Nanobody edits against a Rieske protein

The target is a Rieske (2Fe-2S) protein from Gemmatimonadaceae, possibly a single domain of it.

Target sequence: MHRATRRADGTAKYPIPAVDGATIDADNEVILVRTGGKVMAFALSCPHQRAMLKIKGGDTAFLCPKHKSEYRIDGEYIRGRATRSMDRRAITKDGRELVVDVDSVIQSDEDAAGWAAASVSV

Starting nanobody, numbered sequentially along the chain: QVQLVESGGGLVQPGGSLRLSCAASGSSIEGDIVGWYRQAPGEQRESVASMDAEGDIDYADSVKGRFTISRDNAKNTVALQMNSLKPEDTAVYYCHAIELGGYTFEDYWGQGTQVTVSS

All structures and binding effects here come from computation rather than measurement.

1. Edits I33D and Y103D together appear neutral for predicted binding. In CDR1, D33 gives up packing on target P65 and forms a salt bridge with target K68, while binder Y37 loses its hydrogen bond to that lysine. In CDR3, D103 keeps contact with target I24 and backbone pairing with I55, but leaves A26 and M52. Gains and losses may cancel. The starting design remains the parent.

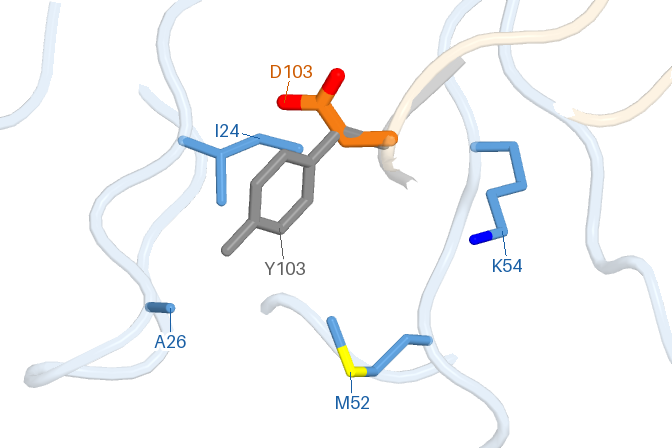
Y103D beside target I24, A26, M52 and K54, with the old side chain gray, the new one orange and target residues blue. The close-ups each come from a single predicted structure, whose polar contacts are dashed; only those that persist from model to model count as bonds in the text.

2. The G101I, Y103R and F105S variant, changed only in CDR3, is predicted to bind more weakly than the parent. I101 loses the backbone hydrogen bond to target K54, and R103 leaves target A26 and M52. S105 retains backbone bonds to target I55 and G57 but none of the phenylalanine's packing on K54, I55, K56, F62 and L63. Binder E106 also releases target G57. Lost nonpolar contact is a plausible cause.

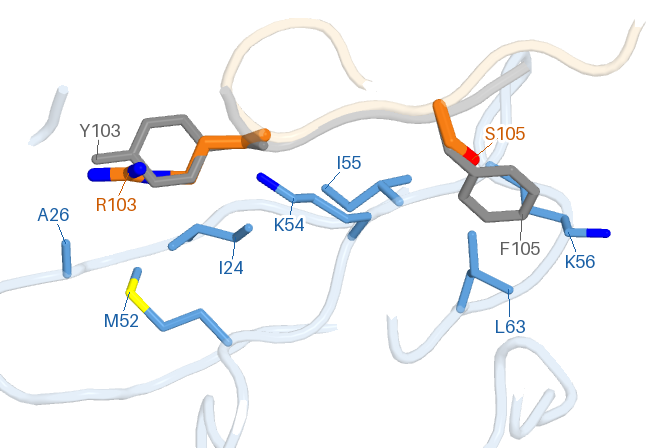
F105S and Y103R near target I24, K54, I55, K56 and L63.

3. The L100K and F105M variant's predicted engagement with the target fades sharply. No reliable pose emerges, so its contacts are unknown. The parent's L100 rests on target P65. A lysine there may be unwelcome near the target's own lysines, while methionine replaces a rigid ring with a flexible chain.

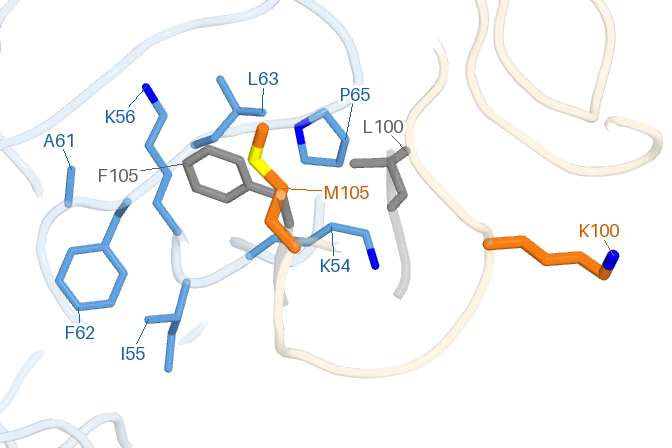
F105M and L100K near target K54, I55, K56, L63 and P65.

4. With D56E, L100W and F105W, computed binding comes out far weaker than for the parent, and the complex is uncertain. The design lengthens the CDR2 acid that pairs with target K66 and enlarges two CDR3 packing residues. Crowding is possible, but no single edit can be blamed.

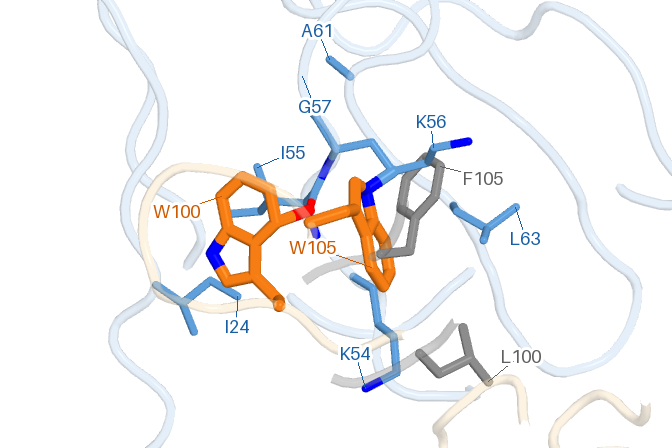
F105W and L100W near target I24, K54, I55, K56 and L63.

5. E106P alone appears to compromise predicted binding severely, leaving no dependable pose. The parent's glutamate hydrogen-bonds to the backbone of target G57. Proline cannot make that side-chain bond, and its ring may distort CDR3 just where neighbouring F105 pairs with the target backbone.

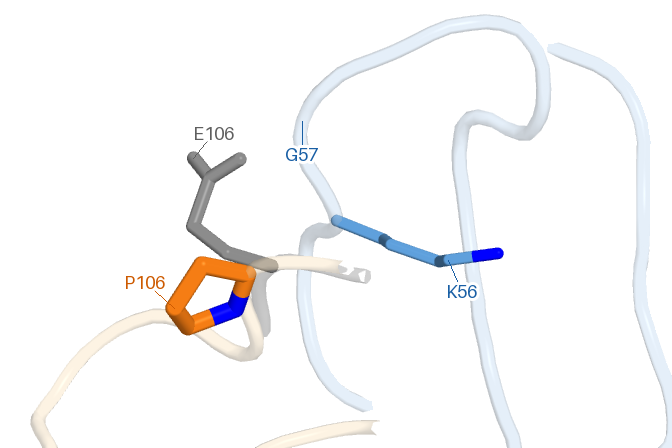
E106P beside target K56 and G57.

6. Versus the parent, the G101D and F105W variant is probably the weaker binder, by prediction. Its placement is unresolved. Binder G101 bonds to target K54 through its backbone, possibly in a conformation that a side chain hinders. Tryptophan may also be too bulky for the site of F105.

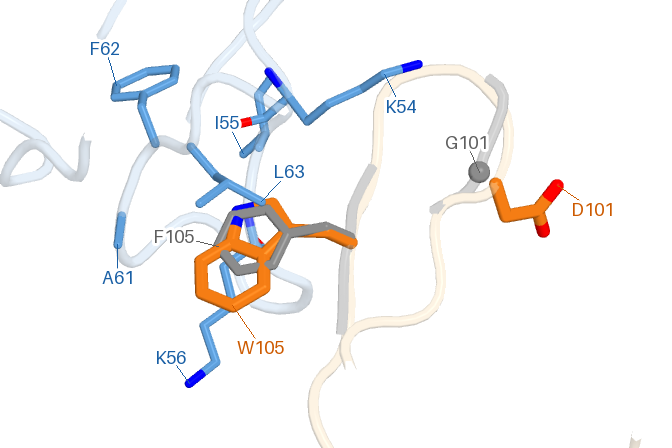
F105W and G101D near target K54, I55, K56, F62 and L63.

7. The G102V and F105L variant's modelled engagement intensifies. V102 keeps the backbone bond to target K54. L105 packs on target K54, K56 and L63 and preserves the backbone pairing, though it no longer packs on I55 or F62. Around target K68, binder S47 gains packing and S50 a hydrogen bond, while I33's packing and Y37's hydrogen bond go. Binder Y59 gains a backbone bond to target R81, and I98 leaves target L63. The smaller leucine may let the nanobody settle differently, or valine may steady the loop. This design becomes the parent.

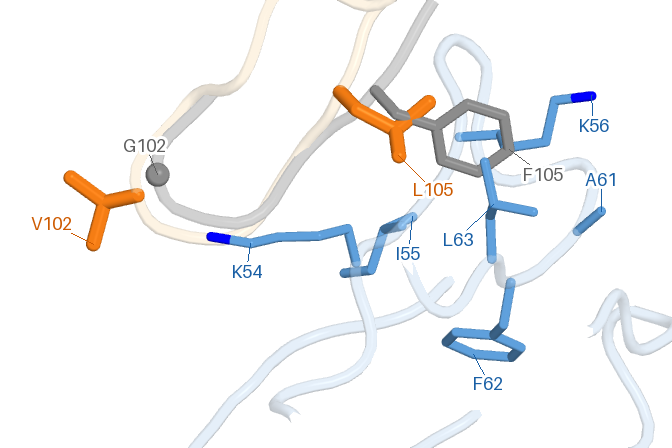
F105L and G102V near target K54, I55, K56, F62 and L63.

8. With S50G and L100N, predicted binding comes out far below the parent's, without a trustworthy pose. Glycine removes the CDR2 hydroxyl that bonds to target K68. Asparagine puts a polar amide where leucine packs against target K54 and P65. Either loss could matter.

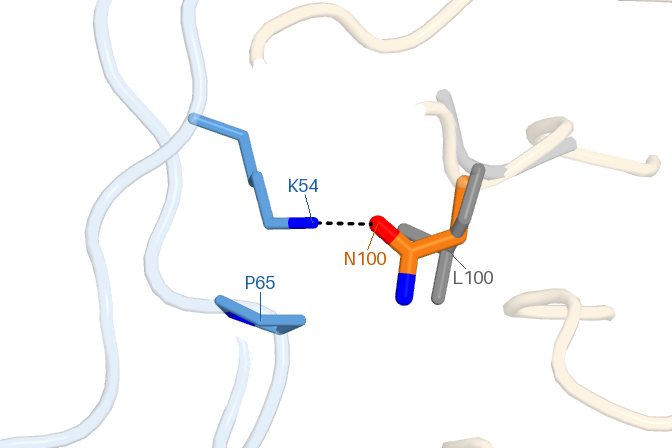
L100N beside target K54 and P65.

9. S50V and T104V together appear to undermine predicted binding badly, and the docking is uncertain. Both replace hydroxyl-bearing side chains with nonpolar ones. Binder T104 only grazes target K54 and I55, so losing the serine's bond to target K68 is the more obvious suspect, though an effect on CDR3 shape remains possible.

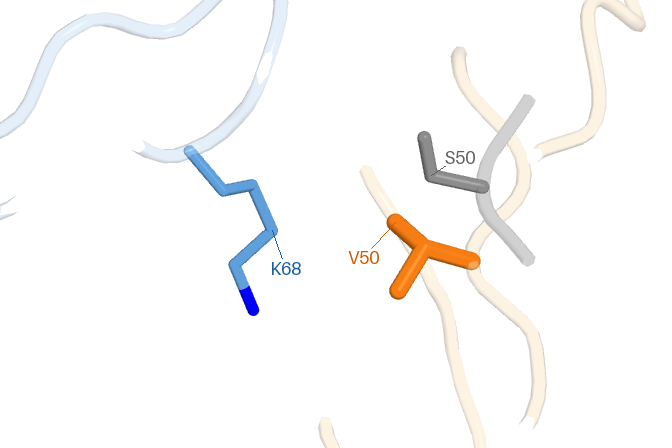
S50V beside target K68.

10. The D58Y and D107Q variant is modelled as a much weaker binder than the parent, with no settled pose. In the parent, CDR2 D58 packs on target H67 and forms a salt bridge with R81, while CDR3 D107 pairs with target K56. Neutral replacements can form neither salt bridge, which probably costs the binder two anchors.

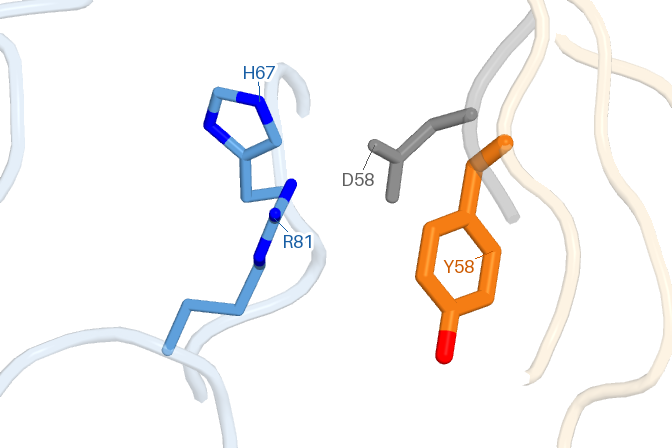
D58Y beside target H67 and R81.

11. The Y103D variant's predicted engagement strengthens. As in design 1, aspartate keeps target I24 and the backbone pairing with I55 while giving up A26 and M52, so the aromatic ring seems dispensable. An unfavorable approach of binder K64 to target R81 also disappears. Extra negative charge may suit this lysine-rich surface, although no new salt bridge forms. The edit, now tested alone and on a different parent, is carried forward.

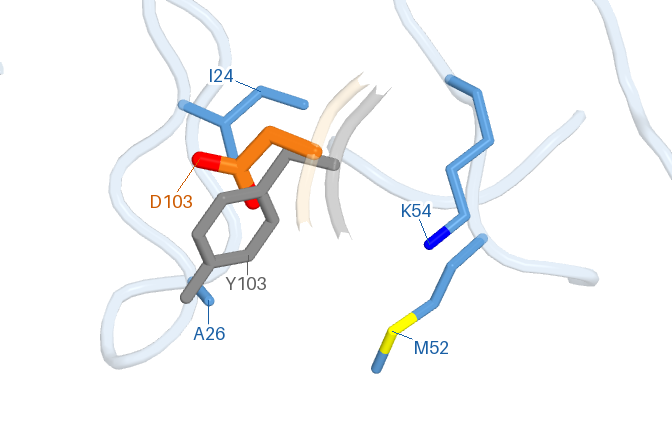
Y103D beside target I24, A26, M52 and K54.

12. With E54D, computed binding comes out about equal to the parent's. This CDR2 position pairs with target K66 in the starting design, but now neither glutamate nor aspartate holds a lasting contact. Shortening it plausibly changes little, and the parent keeps E54.

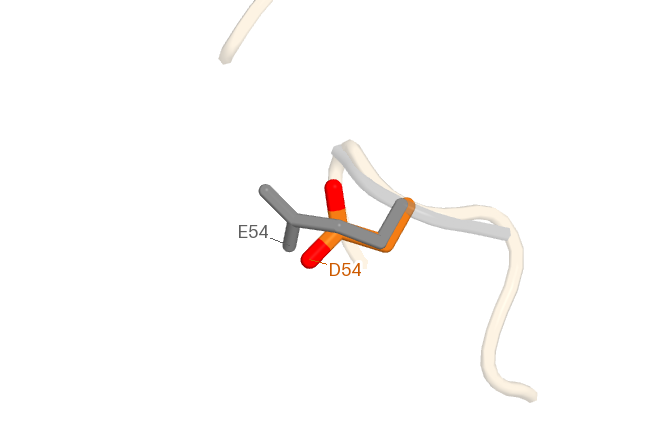
E54D, with no target residue close enough to be drawn.

13. L100V, D103L and D107N together appear to damage predicted binding heavily, and no credible pose results. Valine shortens the side chain lying on target K54, leucine removes the charge beside target I24, and asparagine cannot sustain the salt bridge to target K56. Losing two acids may matter, but the effects cannot be separated.

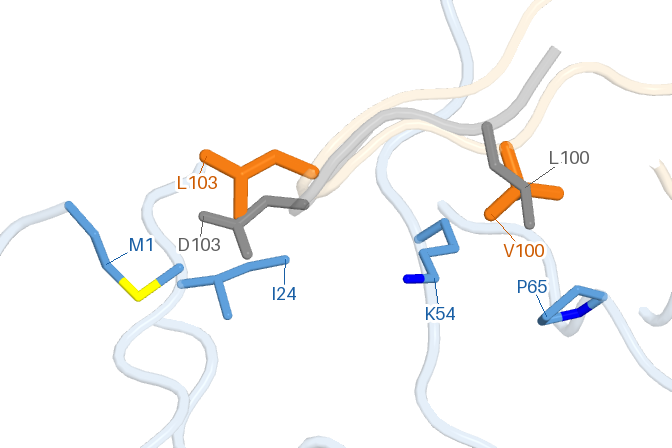
D103L and L100V near target M1, I24, K54 and P65.

14. Versus the parent, the T104S and E106D variant is expected to be by far the weaker binder, and its pose is unreliable. Both edits are conservative. In the parent, T104 merely brushes target K54 and I55, and E106 hardly reaches target G57. These contacts do not explain the result.

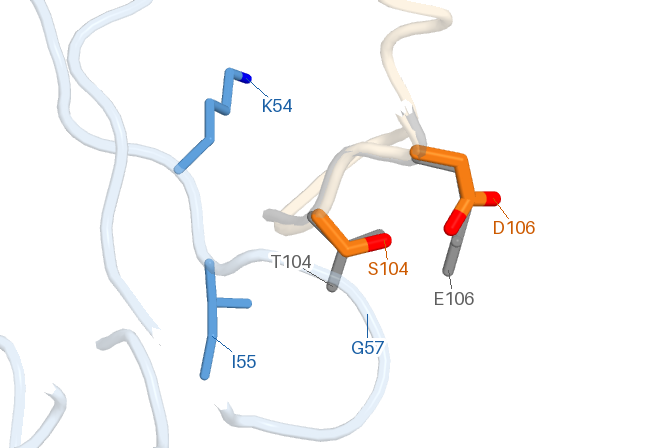
T104S and E106D near target K54, I55 and G57.

15. The I29L, E30R and D107E variant's engagement is predicted to intensify. The two CDR1 positions make no persistent target contact before or after. The longer E107 keeps the salt bridge to target K56 and adds packing against it, despite approaching the like charge of target E70. That packing may help, but indirect CDR1 effects cannot be excluded. All three edits pass into the parent.

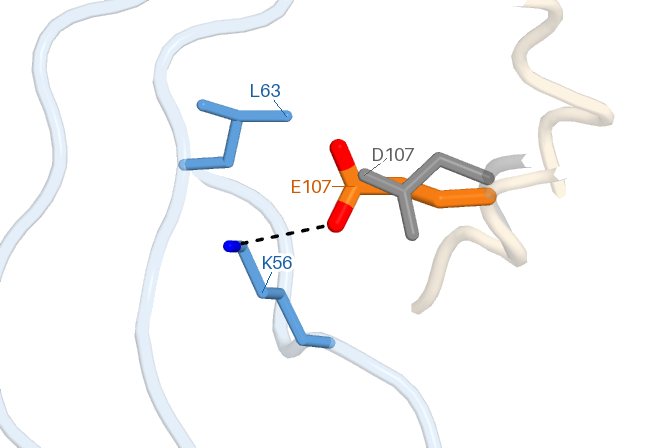
D107E beside target K56 and L63.

16. With S50P, V102P and E107N, modelled binding comes out far weaker than for the parent, with no convincing pose. The edits remove the hydroxyl that bonds to target K68 and the charge that pairs with target K56. Proline may also constrain the backbone where V102 bonds to target K54.

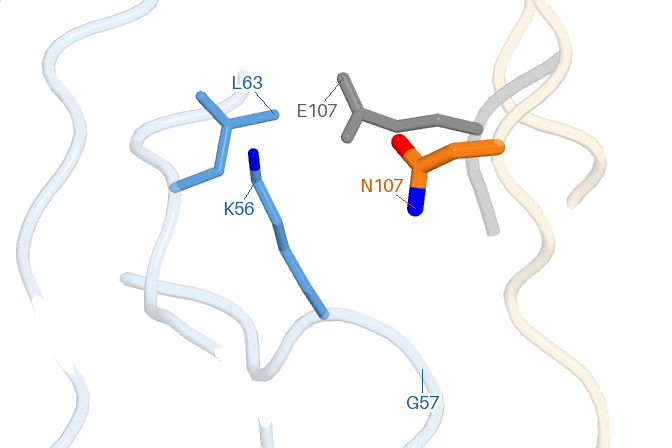
E107N near target K56, G57 and L63, with the variant laid onto the earlier design's pose.

17. D58Q, E106K and E107I together appear to compromise predicted binding greatly. The nanobody adopts a different pose. Q58 has no stable contact, K106 packs on target V19, and I107 packs on target D20 and G21, with a backbone bond to D20. The salt bridges to target R81 and K56 are gone, and the new contacts seem a poor substitute.

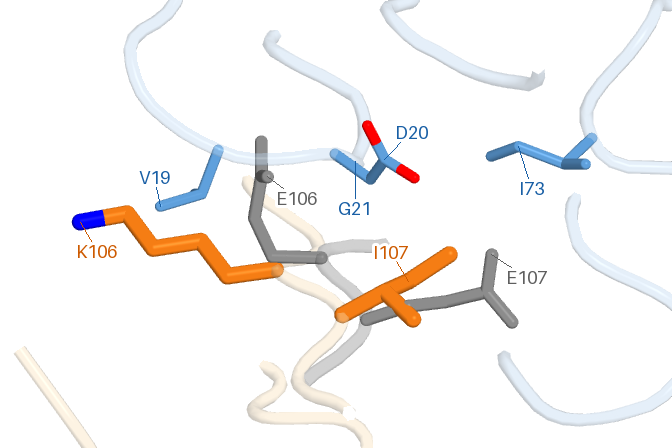
E107I and E106K near target V19, D20, G21 and I73, with the old binder laid onto the new pose.

Design 15 is the best overall, carrying I29L, E30R, G102V, Y103D, F105L and D107E. It is predicted to bind far better than the start, with a confidently modelled interface.

Final sequence: QVQLVESGGGLVQPGGSLRLSCAASGSSLRGDIVGWYRQAPGEQRESVASMDAEGDIDYADSVKGRFTISRDNAKNTVALQMNSLKPEDTAVYYCHAIELGVDTLEEYWGQGTQVTVSS

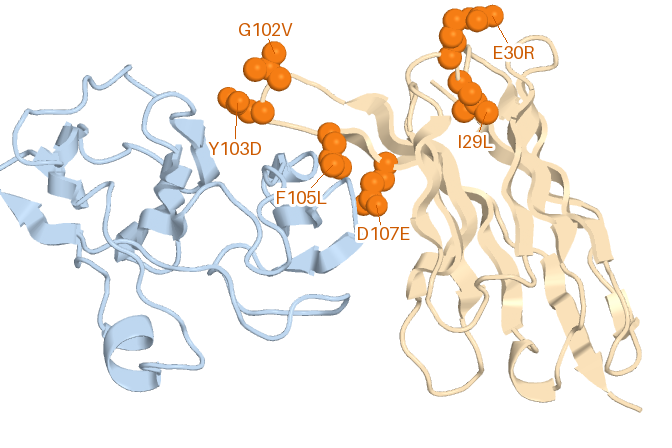
The final complex, with the target pale blue, the binder pale orange and side chains that differ from the start as orange spheres.

The predictions favor a CDR3 whose backbone lies along target K54 to G57, with hydrogen bonds from binder positions 101, 102, 103 and 105. They favor glycine at 101, valine at 102, aspartate at 103, and leucines at 100 and 105 to pack on target K54 and, for L105, K56 and L63. Acids at binder 58 and 107 meet target R81 and K56. Binder S50 offers a hydroxyl to target K68, against which binder Y37, S47 and I98 pack.

The predictions disfavor proline at binder 106. More tentatively, since these edits come in groups, they disfavor neutralizing 58 or 107, replacing S50 or L100, shortening T104 and E106 together, and placing serine, methionine or tryptophan at 105.